# Editing a minibinder against FliJ

The target is the flagellar protein FliJ from Thermodesulfovibrio.

Target sequence: MNTKALNMILKLRQWEEELEKQKFISILSEKKKIETYINEIEKRFNQLSLSSNSLLSDELAFVYSEIQYLIEEIIKTNEILKKIDSEVELQREIYEEAFKEKKKIERLYDKIISTIKAYREILEEKMISDIFISRLRSD

Starting minibinder: MDAEEKLSGIRQNLEKLREIRRALRRLAREEGKNPEERRKLESYKRIYRQAVKVQVKLFRNRFGETEPELAKEAEEILKEA

Co-folded model of the target and the binder:
Amino acid sequence: MNTKALNMILKLRQWEEELEKQKFISILSEKKKIETYINEIEKRFNQLSLSSNSLLSDELAFVYSEIQYLIEEIIKTNEILKKIDSEVELQREIYEEAFKEKKKIERLYDKIISTIKAYREILEEKMISDIFISRLRSD
Amino acid sequence: MDAEEKLSGIRQNLEKLREIRRALRRLAREEGKNPEERRKLESYKRIYRQAVKVQVKLFRNRFGETEPELAKEAEEILKEA
Repeated sequence: MNTKALNMILKLRQWEEELEKQKFISILSEKKKIETYINEIEKRFNQLSLSSNSLLSDELAFVYSEIQYLIEEIIKTNEILKKIDSEVELQREIYEEAFKEKKKIERLYDKIISTIKAYREILEEKMISDIFISRLRSD
Repeated sequence: MDAEEKLSGIRQNLEKLREIRRALRRLAREEGKNPEERRKLESYKRIYRQAVKVQVKLFRNRFGETEPELAKEAEEILKEA
């Protein structure tokens, strides 16, 4: 395989790996937004609990109605989080595979480039030696 | 929120549940008085018990491996709830 073709394959694998990485970052960002929302709901729970001084006042009917709403919201949001967690794991696997494929080509490319450099050095040493020998014979 | 702050919120909701249970025990000693008050407190008890259950489940999922001692406390809270 010539080095020009291999370099093109390497660039393709690098682009594919970067694409899958950005998809993974994007879905992690979405997961973080959902987790932040759950944290906000829990803070609201805690605030409502601290604000109640009497268990039976009619004014507390609004507090308990709000708590019930927050419970329903967190259950719903947690179901969304479970789905997103599944998507994170799937995208992680896709990204990891793209990374592995990129690394395979990088290693092959590095090996071939090293071989070519070693061969050039041998040729340069031979050329220098031939020049030196030629000068000794020409007197 | 870090794990200590989340656990503090769970403790707070457990304390509220304890208050509701104490109030229900008082009403039980009054045998049949204030039946609407009793129904309201039973509803509020269910709400806070559900809140604690949800909070402990979320705590376990996020901190069960990284904060095992705090997760153990959360599980003990769930047992009482």

Every structure and effect described here comes from computer prediction, with no binding measured.

## Step 1

Q: Binder Tyr44, in the second helix, rests against target Tyr64. What does Tyr44 to Met do?

A: The edit is a predicted loss, and the binder's position becomes uncertain. A flexible chain is probably a poor substitute for a flat ring beside Tyr64. The starting sequence remains the working design.

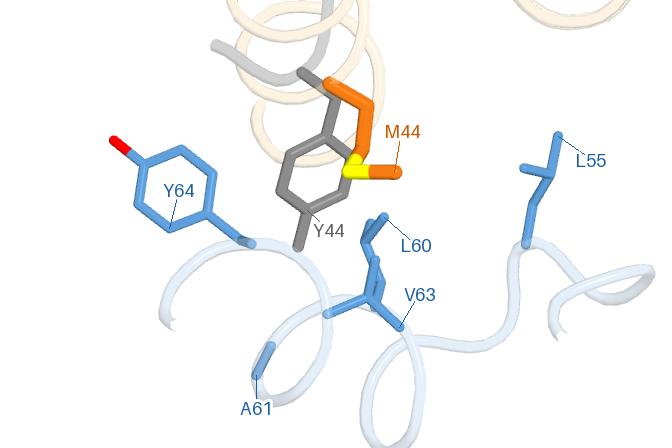
Tyr44 to Met near target Leu60 and Tyr64, with the old side chain gray, the new one orange and target residues blue. Throughout, dashed lines are the polar contacts of just the one model drawn; only those that persist from model to model count as bonds in the text.

## Step 2

Q: Met1, at the binder's loop-like tip, lies against target Lys43. How does Met1 to Phe fare?

A: It comes out behind in the prediction and is dropped. No dependable binding arrangement emerges, so the contacts offer no explanation.

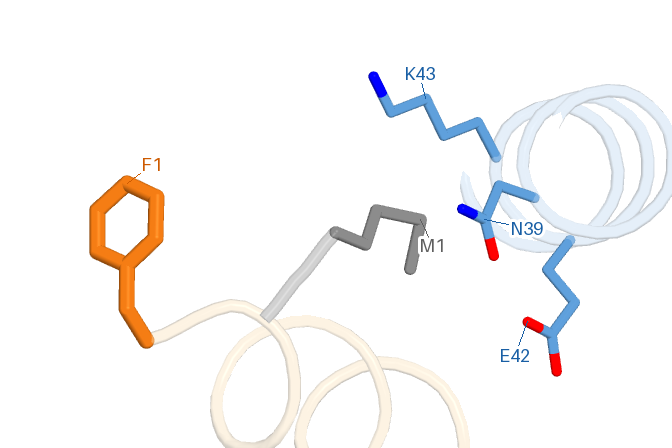
Met1 to Phe, overlaid on the earlier pose, near target Asn39, Glu42 and Lys43.

## Step 3

Q: Leu58, in the binder's second helix, touches target Ile74. What follows from Leu58 to Arg?

A: The variant is a better predicted binder and becomes the working design. Arg58 lies along target Ile38 and Asn78, hydrogen bonds to Asn39 and forms a salt bridge with Glu42. Arginine likely suits this mixed surface because its carbon stem covers a nonpolar side chain while its charged tip reaches polar partners.

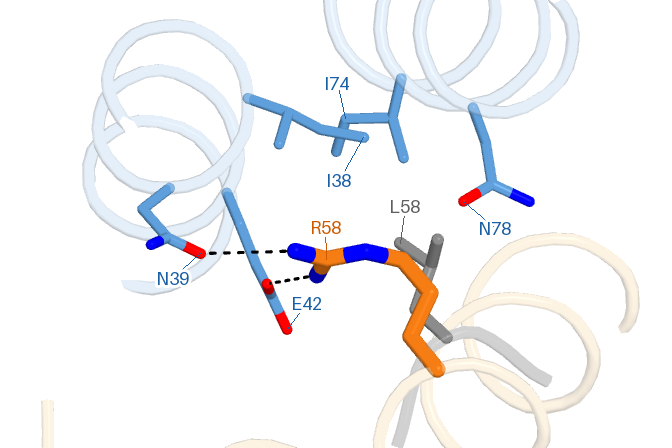
Leu58 to Arg among target Ile38, Asn39, Glu42, Ile74 and Asn78.

## Step 4

Q: Binder Gln55, one turn away, hydrogen bonds to target Glu42 and Asn46. What about Gln55 to Glu?

A: The predicted effect is negative, the placement is unreliable, and Gln55 stays. Glutamate keeps the shape but cannot donate a hydrogen bond, and its charge probably repels Glu42.

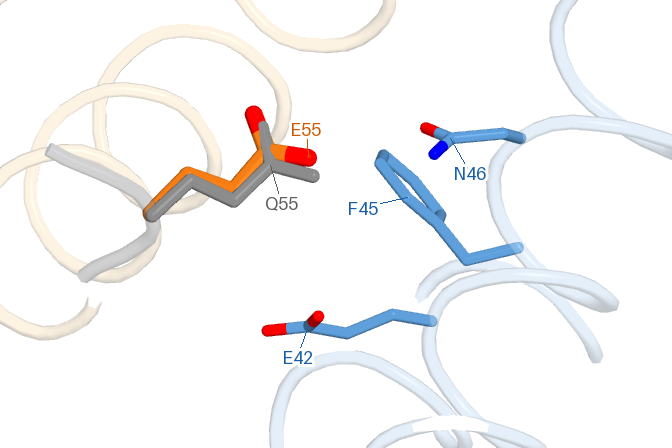
Gln55 to Glu beside target Glu42, Phe45 and Asn46.

## Step 5

Q: Binder Met1 now only grazes target Asn39 and Glu42. What happens with Met1 to His?

A: This variant is expected to be a weaker binder and is set aside. As with Phe, the model cannot place it with confidence. Such light contacts do not explain why either ring does poorly.

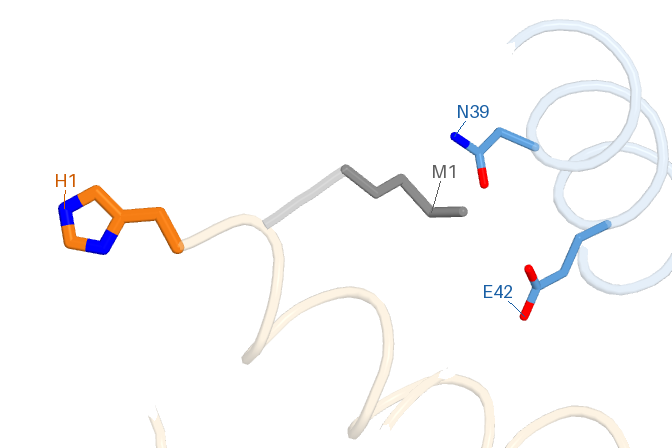
Met1 to His, overlaid on the earlier pose, near target Asn39 and Glu42.

## Step 6

Q: Binder Tyr44 still leans on target Tyr64. What is the effect of Tyr44 to Phe?

A: It brings a predicted gain and is kept. Phe44 touches target Leu60 as well as Tyr64, and binder Ser43 also meets Tyr64. Taken with the Met result, this suggests that the patch favors an aromatic ring, preferably without a polar hydroxyl.

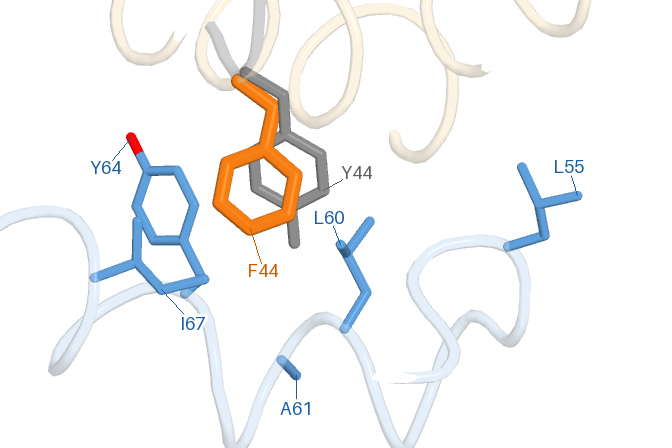
Tyr44 to Phe near target Leu55, Leu60, Tyr64 and Ile67.

## Step 7

Q: Lys16, in the binder's first helix, hydrogen bonds to the target backbone at Ser49 and Ser52. Binder Arg58 engages target Ile38, Asn39, Glu42 and Asn78. How do Lys16 to Ser and Arg58 to Met fare together?

A: The result is a large predicted loss with no trustworthy pose, and neither edit is kept. Serine may be too short to reach the backbone, and methionine cannot form a salt bridge. The pairing hides which edit costs more.

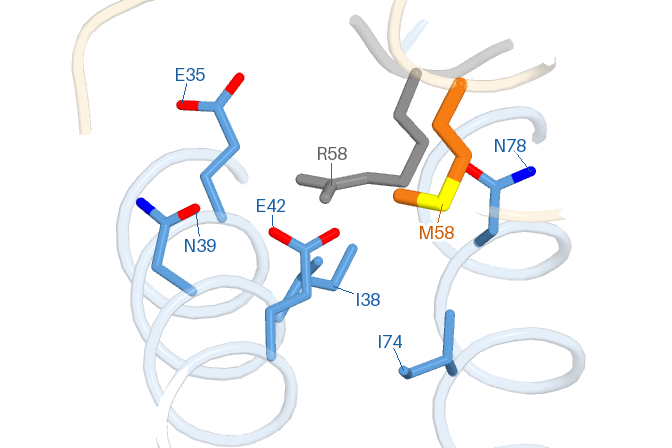
Arg58 to Met near target Glu35, Ile38, Asn39 and Glu42.

## Step 8

Q: Binder Arg62, late in the second helix, just brushes target Asn39. What does Arg62 to Asn change?

A: The prediction is about level, so the working design keeps Arg62. Asn62 finds no lasting partner on the target, and this position probably adds little to the interface.

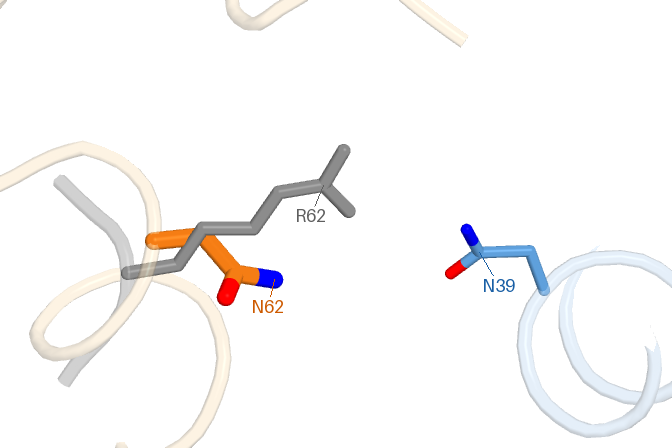
Arg62 to Asn near target Asn39.

## Step 9

Q: Leu41, in the binder's second helix, currently has no consistent target contact. How does Leu41 to Gln turn out?

A: The variant is a poorer predicted binder and is discarded. It docks differently, with Gln41 faintly touching target Lys82. Leu41 lay against target Leu55 and Leu56 in the starting design, so a polar residue may suit that neighborhood badly, though the current contacts do not establish this.

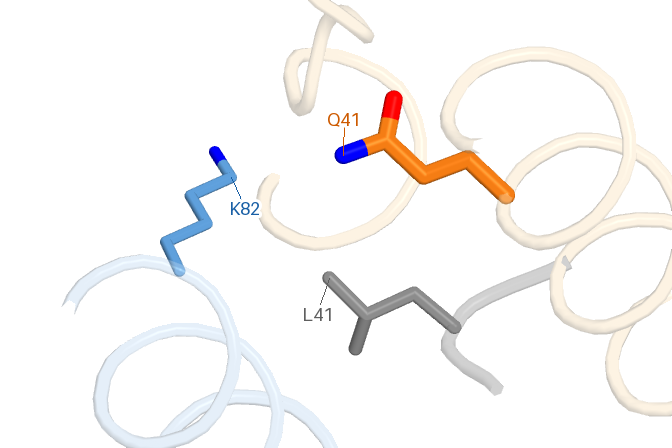
Leu41 to Gln near target Lys82, with the old binder overlaid on the new pose.

## Step 10

Q: Binder Glu37, early in the same helix, also lacks a regular target partner. What comes of Glu37 to Tyr?

A: It comes out behind in the prediction, and Glu37 stays. Tyr37 does reach Leu56 in the target's loop, so the contacts leave the loss unexplained. An added contact need not improve a design.

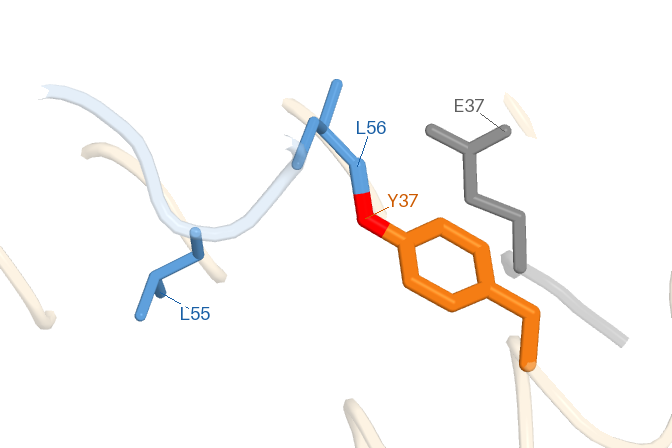
Glu37 to Tyr beside target Leu55 and Leu56.

## Step 11

Q: Ile47, midway along the binder's second helix, touches target Tyr64, Gln68 and Ile71. What does Ile47 to Leu do?

A: The predicted effect is positive, and Leu47 joins the working design. It keeps Gln68 and Ile71 but gives up Tyr64. Farther along, binder Val54 gains contact with target Asn78, and binder Gln55 nestles against target Glu42. Leucine branches farther from the backbone and generally favors helices, which may let this helix settle better.

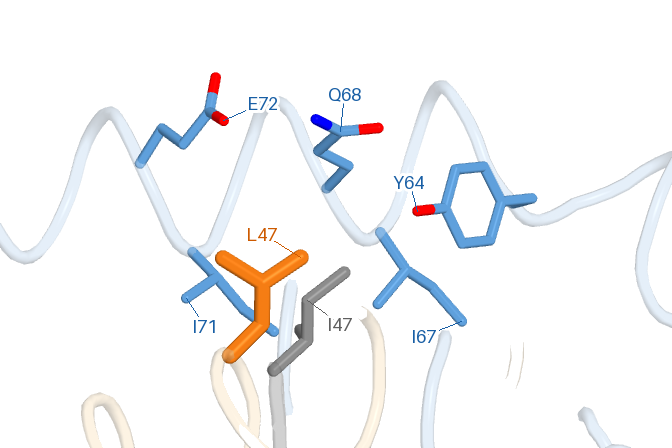
Ile47 to Leu near target Tyr64, Gln68 and Ile71.

## Step 12

Q: Binder Tyr48, in the second helix, touches target Phe45 and hydrogen bonds to Ser49. Binder Arg58 retains its contacts with target Ile38, Asn39, Glu42 and Asn78. What do Tyr48 to Met and Arg58 to Trp do together?

A: The double variant is expected to be a weaker binder and is dropped. Met48 keeps only Phe45. Trp58 covers target Ile38 and Leu81 and hydrogen bonds to Asn78, but the links to Asn39 and Glu42 vanish. Losing those polar interactions may outweigh the new packing, although neither edit is tested alone.

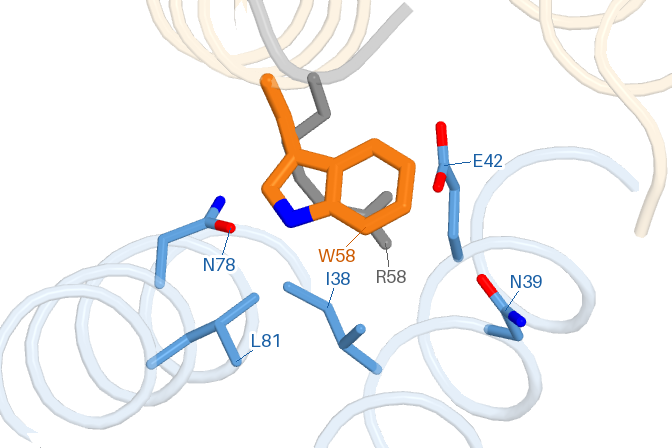
Arg58 to Trp among target Ile38, Asn39, Glu42, Asn78 and Leu81.

## Step 13

Q: Binder Tyr48 still meets target Phe45 and Ser49, while binder Val54, farther along the helix, touches target Asn78. What about Tyr48 to Ile with Val54 to Ile?

A: The pair comes out ahead in the prediction, and both edits carry forward. Ile48 keeps only Phe45, while Ile54 spans target Ile74, Ile75 and Asn78. Binder Lys16 also shifts toward the target backbone at Phe45 and Asn46. Better coverage of the two target isoleucines is a plausible reason, but the credit cannot be divided.

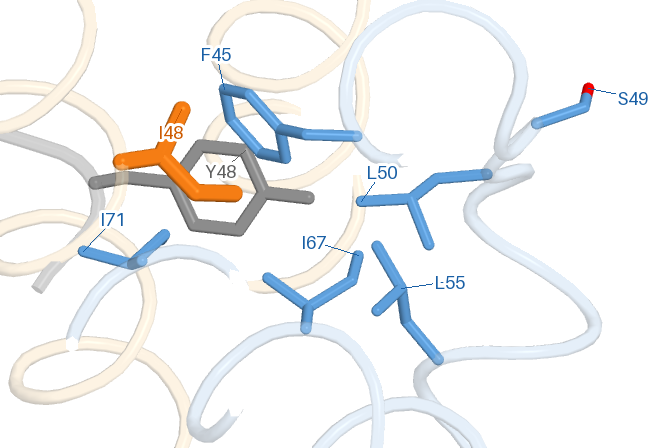
Tyr48 to Ile near target Phe45, Ser49, Ile67 and Ile71.

## Step 14

Q: Asn13, in the binder's first helix, touches target Phe45 and hydrogen bonds to Asn46. How does Asn13 to His fare?

A: The variant is a much poorer predicted binder, so Asn13 stays. His13 touches target Phe45, Asn46 and Leu50, but its hydrogen bond goes to Ser49 instead. Binder Lys16 loses its backbone bonds to target Phe45 and Asn46. The bulkier ring may disturb a closely fitted polar network.

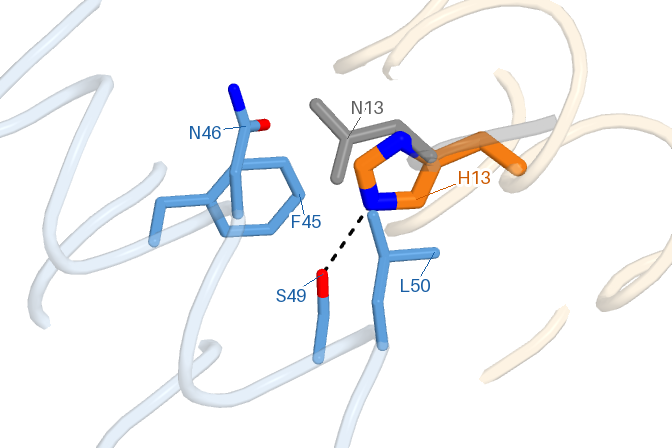
Asn13 to His among target Phe45, Asn46, Ser49 and Leu50.

## Step 15

Q: Binder Leu41 now rests on target Leu55 and Leu60, and binder Gln55 touches target Phe45 and hydrogen bonds to Asn46. What follows from Leu41 to Ala with Gln55 to Lys?

A: The predicted effect is strongly negative, the docking is uncertain, and both edits are discarded. Alanine removes nonpolar bulk, while lysine replaces a neutral amide with a longer, charged group. Either could be responsible, as both positions have already resisted a single edit.

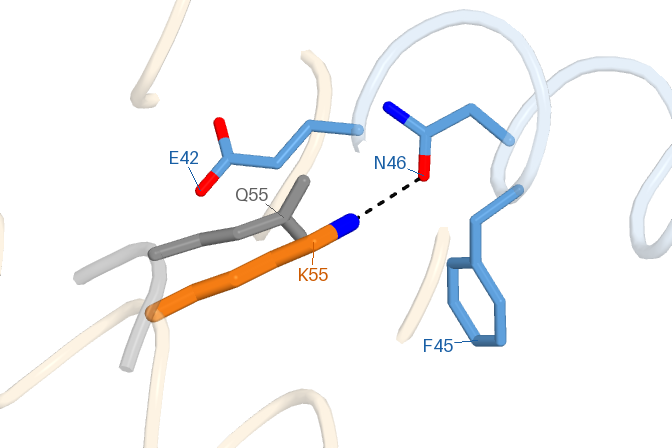
Gln55 to Lys beside target Glu42, Phe45 and Asn46.

## Step 16

Q: Lys40, in the binder's second helix, makes glancing contact with target Tyr64. What does Lys40 to Gln do?

A: There is no clear predicted change, and the working design stands. The binder adopts a different pose in which Gln40 hydrogen bonds to target Asn39, with no evident advantage.

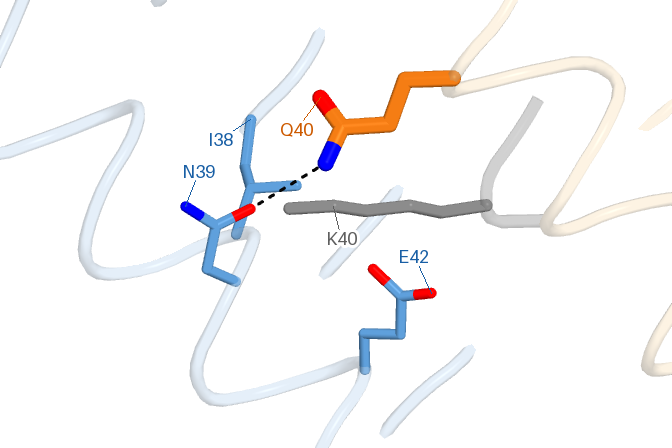
Lys40 to Gln near target Ile38, Asn39 and Glu42, with the old binder overlaid on the new pose.

## Step 17

Q: Binder Lys16 hydrogen bonds to the target backbone at Phe45, Asn46 and Leu48 and touches Leu50. Binder Ile48 meets target Phe45. What happens with Lys16 to Tyr and Ile48 to Tyr?

A: This variant is expected to be a stronger binder and becomes the working design. The pose shifts. Tyr16 hydrogen bonds to the target backbone at Ser49 and Ser52 and lies against Ser54, Leu55 and Leu60. The restored Tyr48 touches target Phe45, Leu55, Ile67 and Ile71. The two rings probably fill the space by the target's loop more fully, though their separate contributions are unknown.

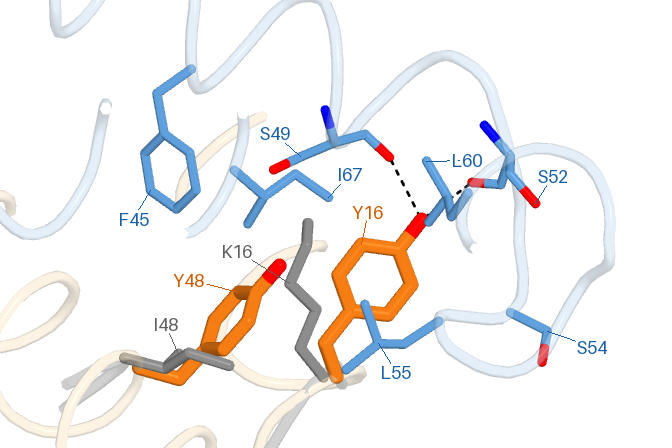
Lys16 to Tyr and Ile48 to Tyr near target Phe45, Ser49, Ser52, Leu55 and Leu60, with the old binder overlaid on the new pose.

## The resulting design

Best sequence overall: MDAEEKLSGIRQNLEYLREIRRALRRLAREEGKNPEERRKLESFKRLYRQAVKIQVKRFRNRFGETEPELAKEAEEILKEA

It carries Lys16 to Tyr, Tyr44 to Phe, Ile47 to Leu, Val54 to Ile and Leu58 to Arg. It is a far better predicted binder than the starting design, and its interface is modelled with confidence.

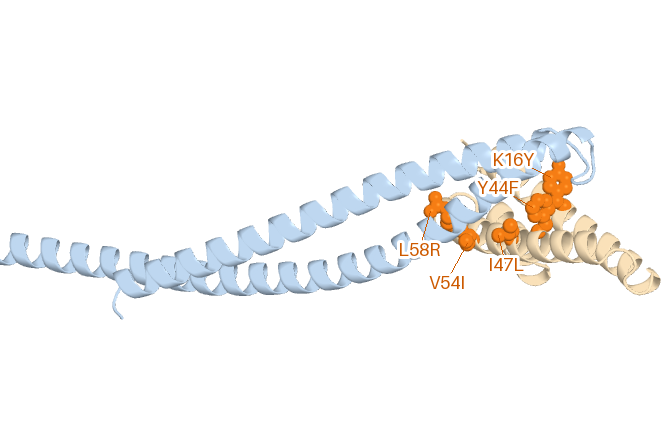
The final complex, with the target pale blue, the binder pale orange and side chains that differ from the start as orange spheres.

## What this target wants

The predictions favor a nonpolar stripe along the binder's second helix. Phe44 covers target Leu55 and Tyr64, Leu47 meets Gln68 and Ile71, Tyr48 reaches Phe45 and Ile67, and Ile54 covers Ile74 and Ile75. At the polar end, they favor a neutral amide at binder position 55 for target Glu42 and Asn46, and arginine at 58 for Glu35, Asn39 and Glu42.

On the first helix, they favor compact Asn13 bonding to target Asn46 and Ser49, and Tyr16 against the target's loop, where binder Glu19 adds hydrogen bonds. Support for Tyr16, Tyr48 and Ile54 comes only from paired edits.

The predictions argue against a ring at binder position 1, histidine at 13, tyrosine at 37, glutamine at 41, methionine at 44 and an acid at 55. Both variants that give up Arg58 also fall behind, though each carries another edit. The edits tried at positions 40 and 62 make little predicted difference.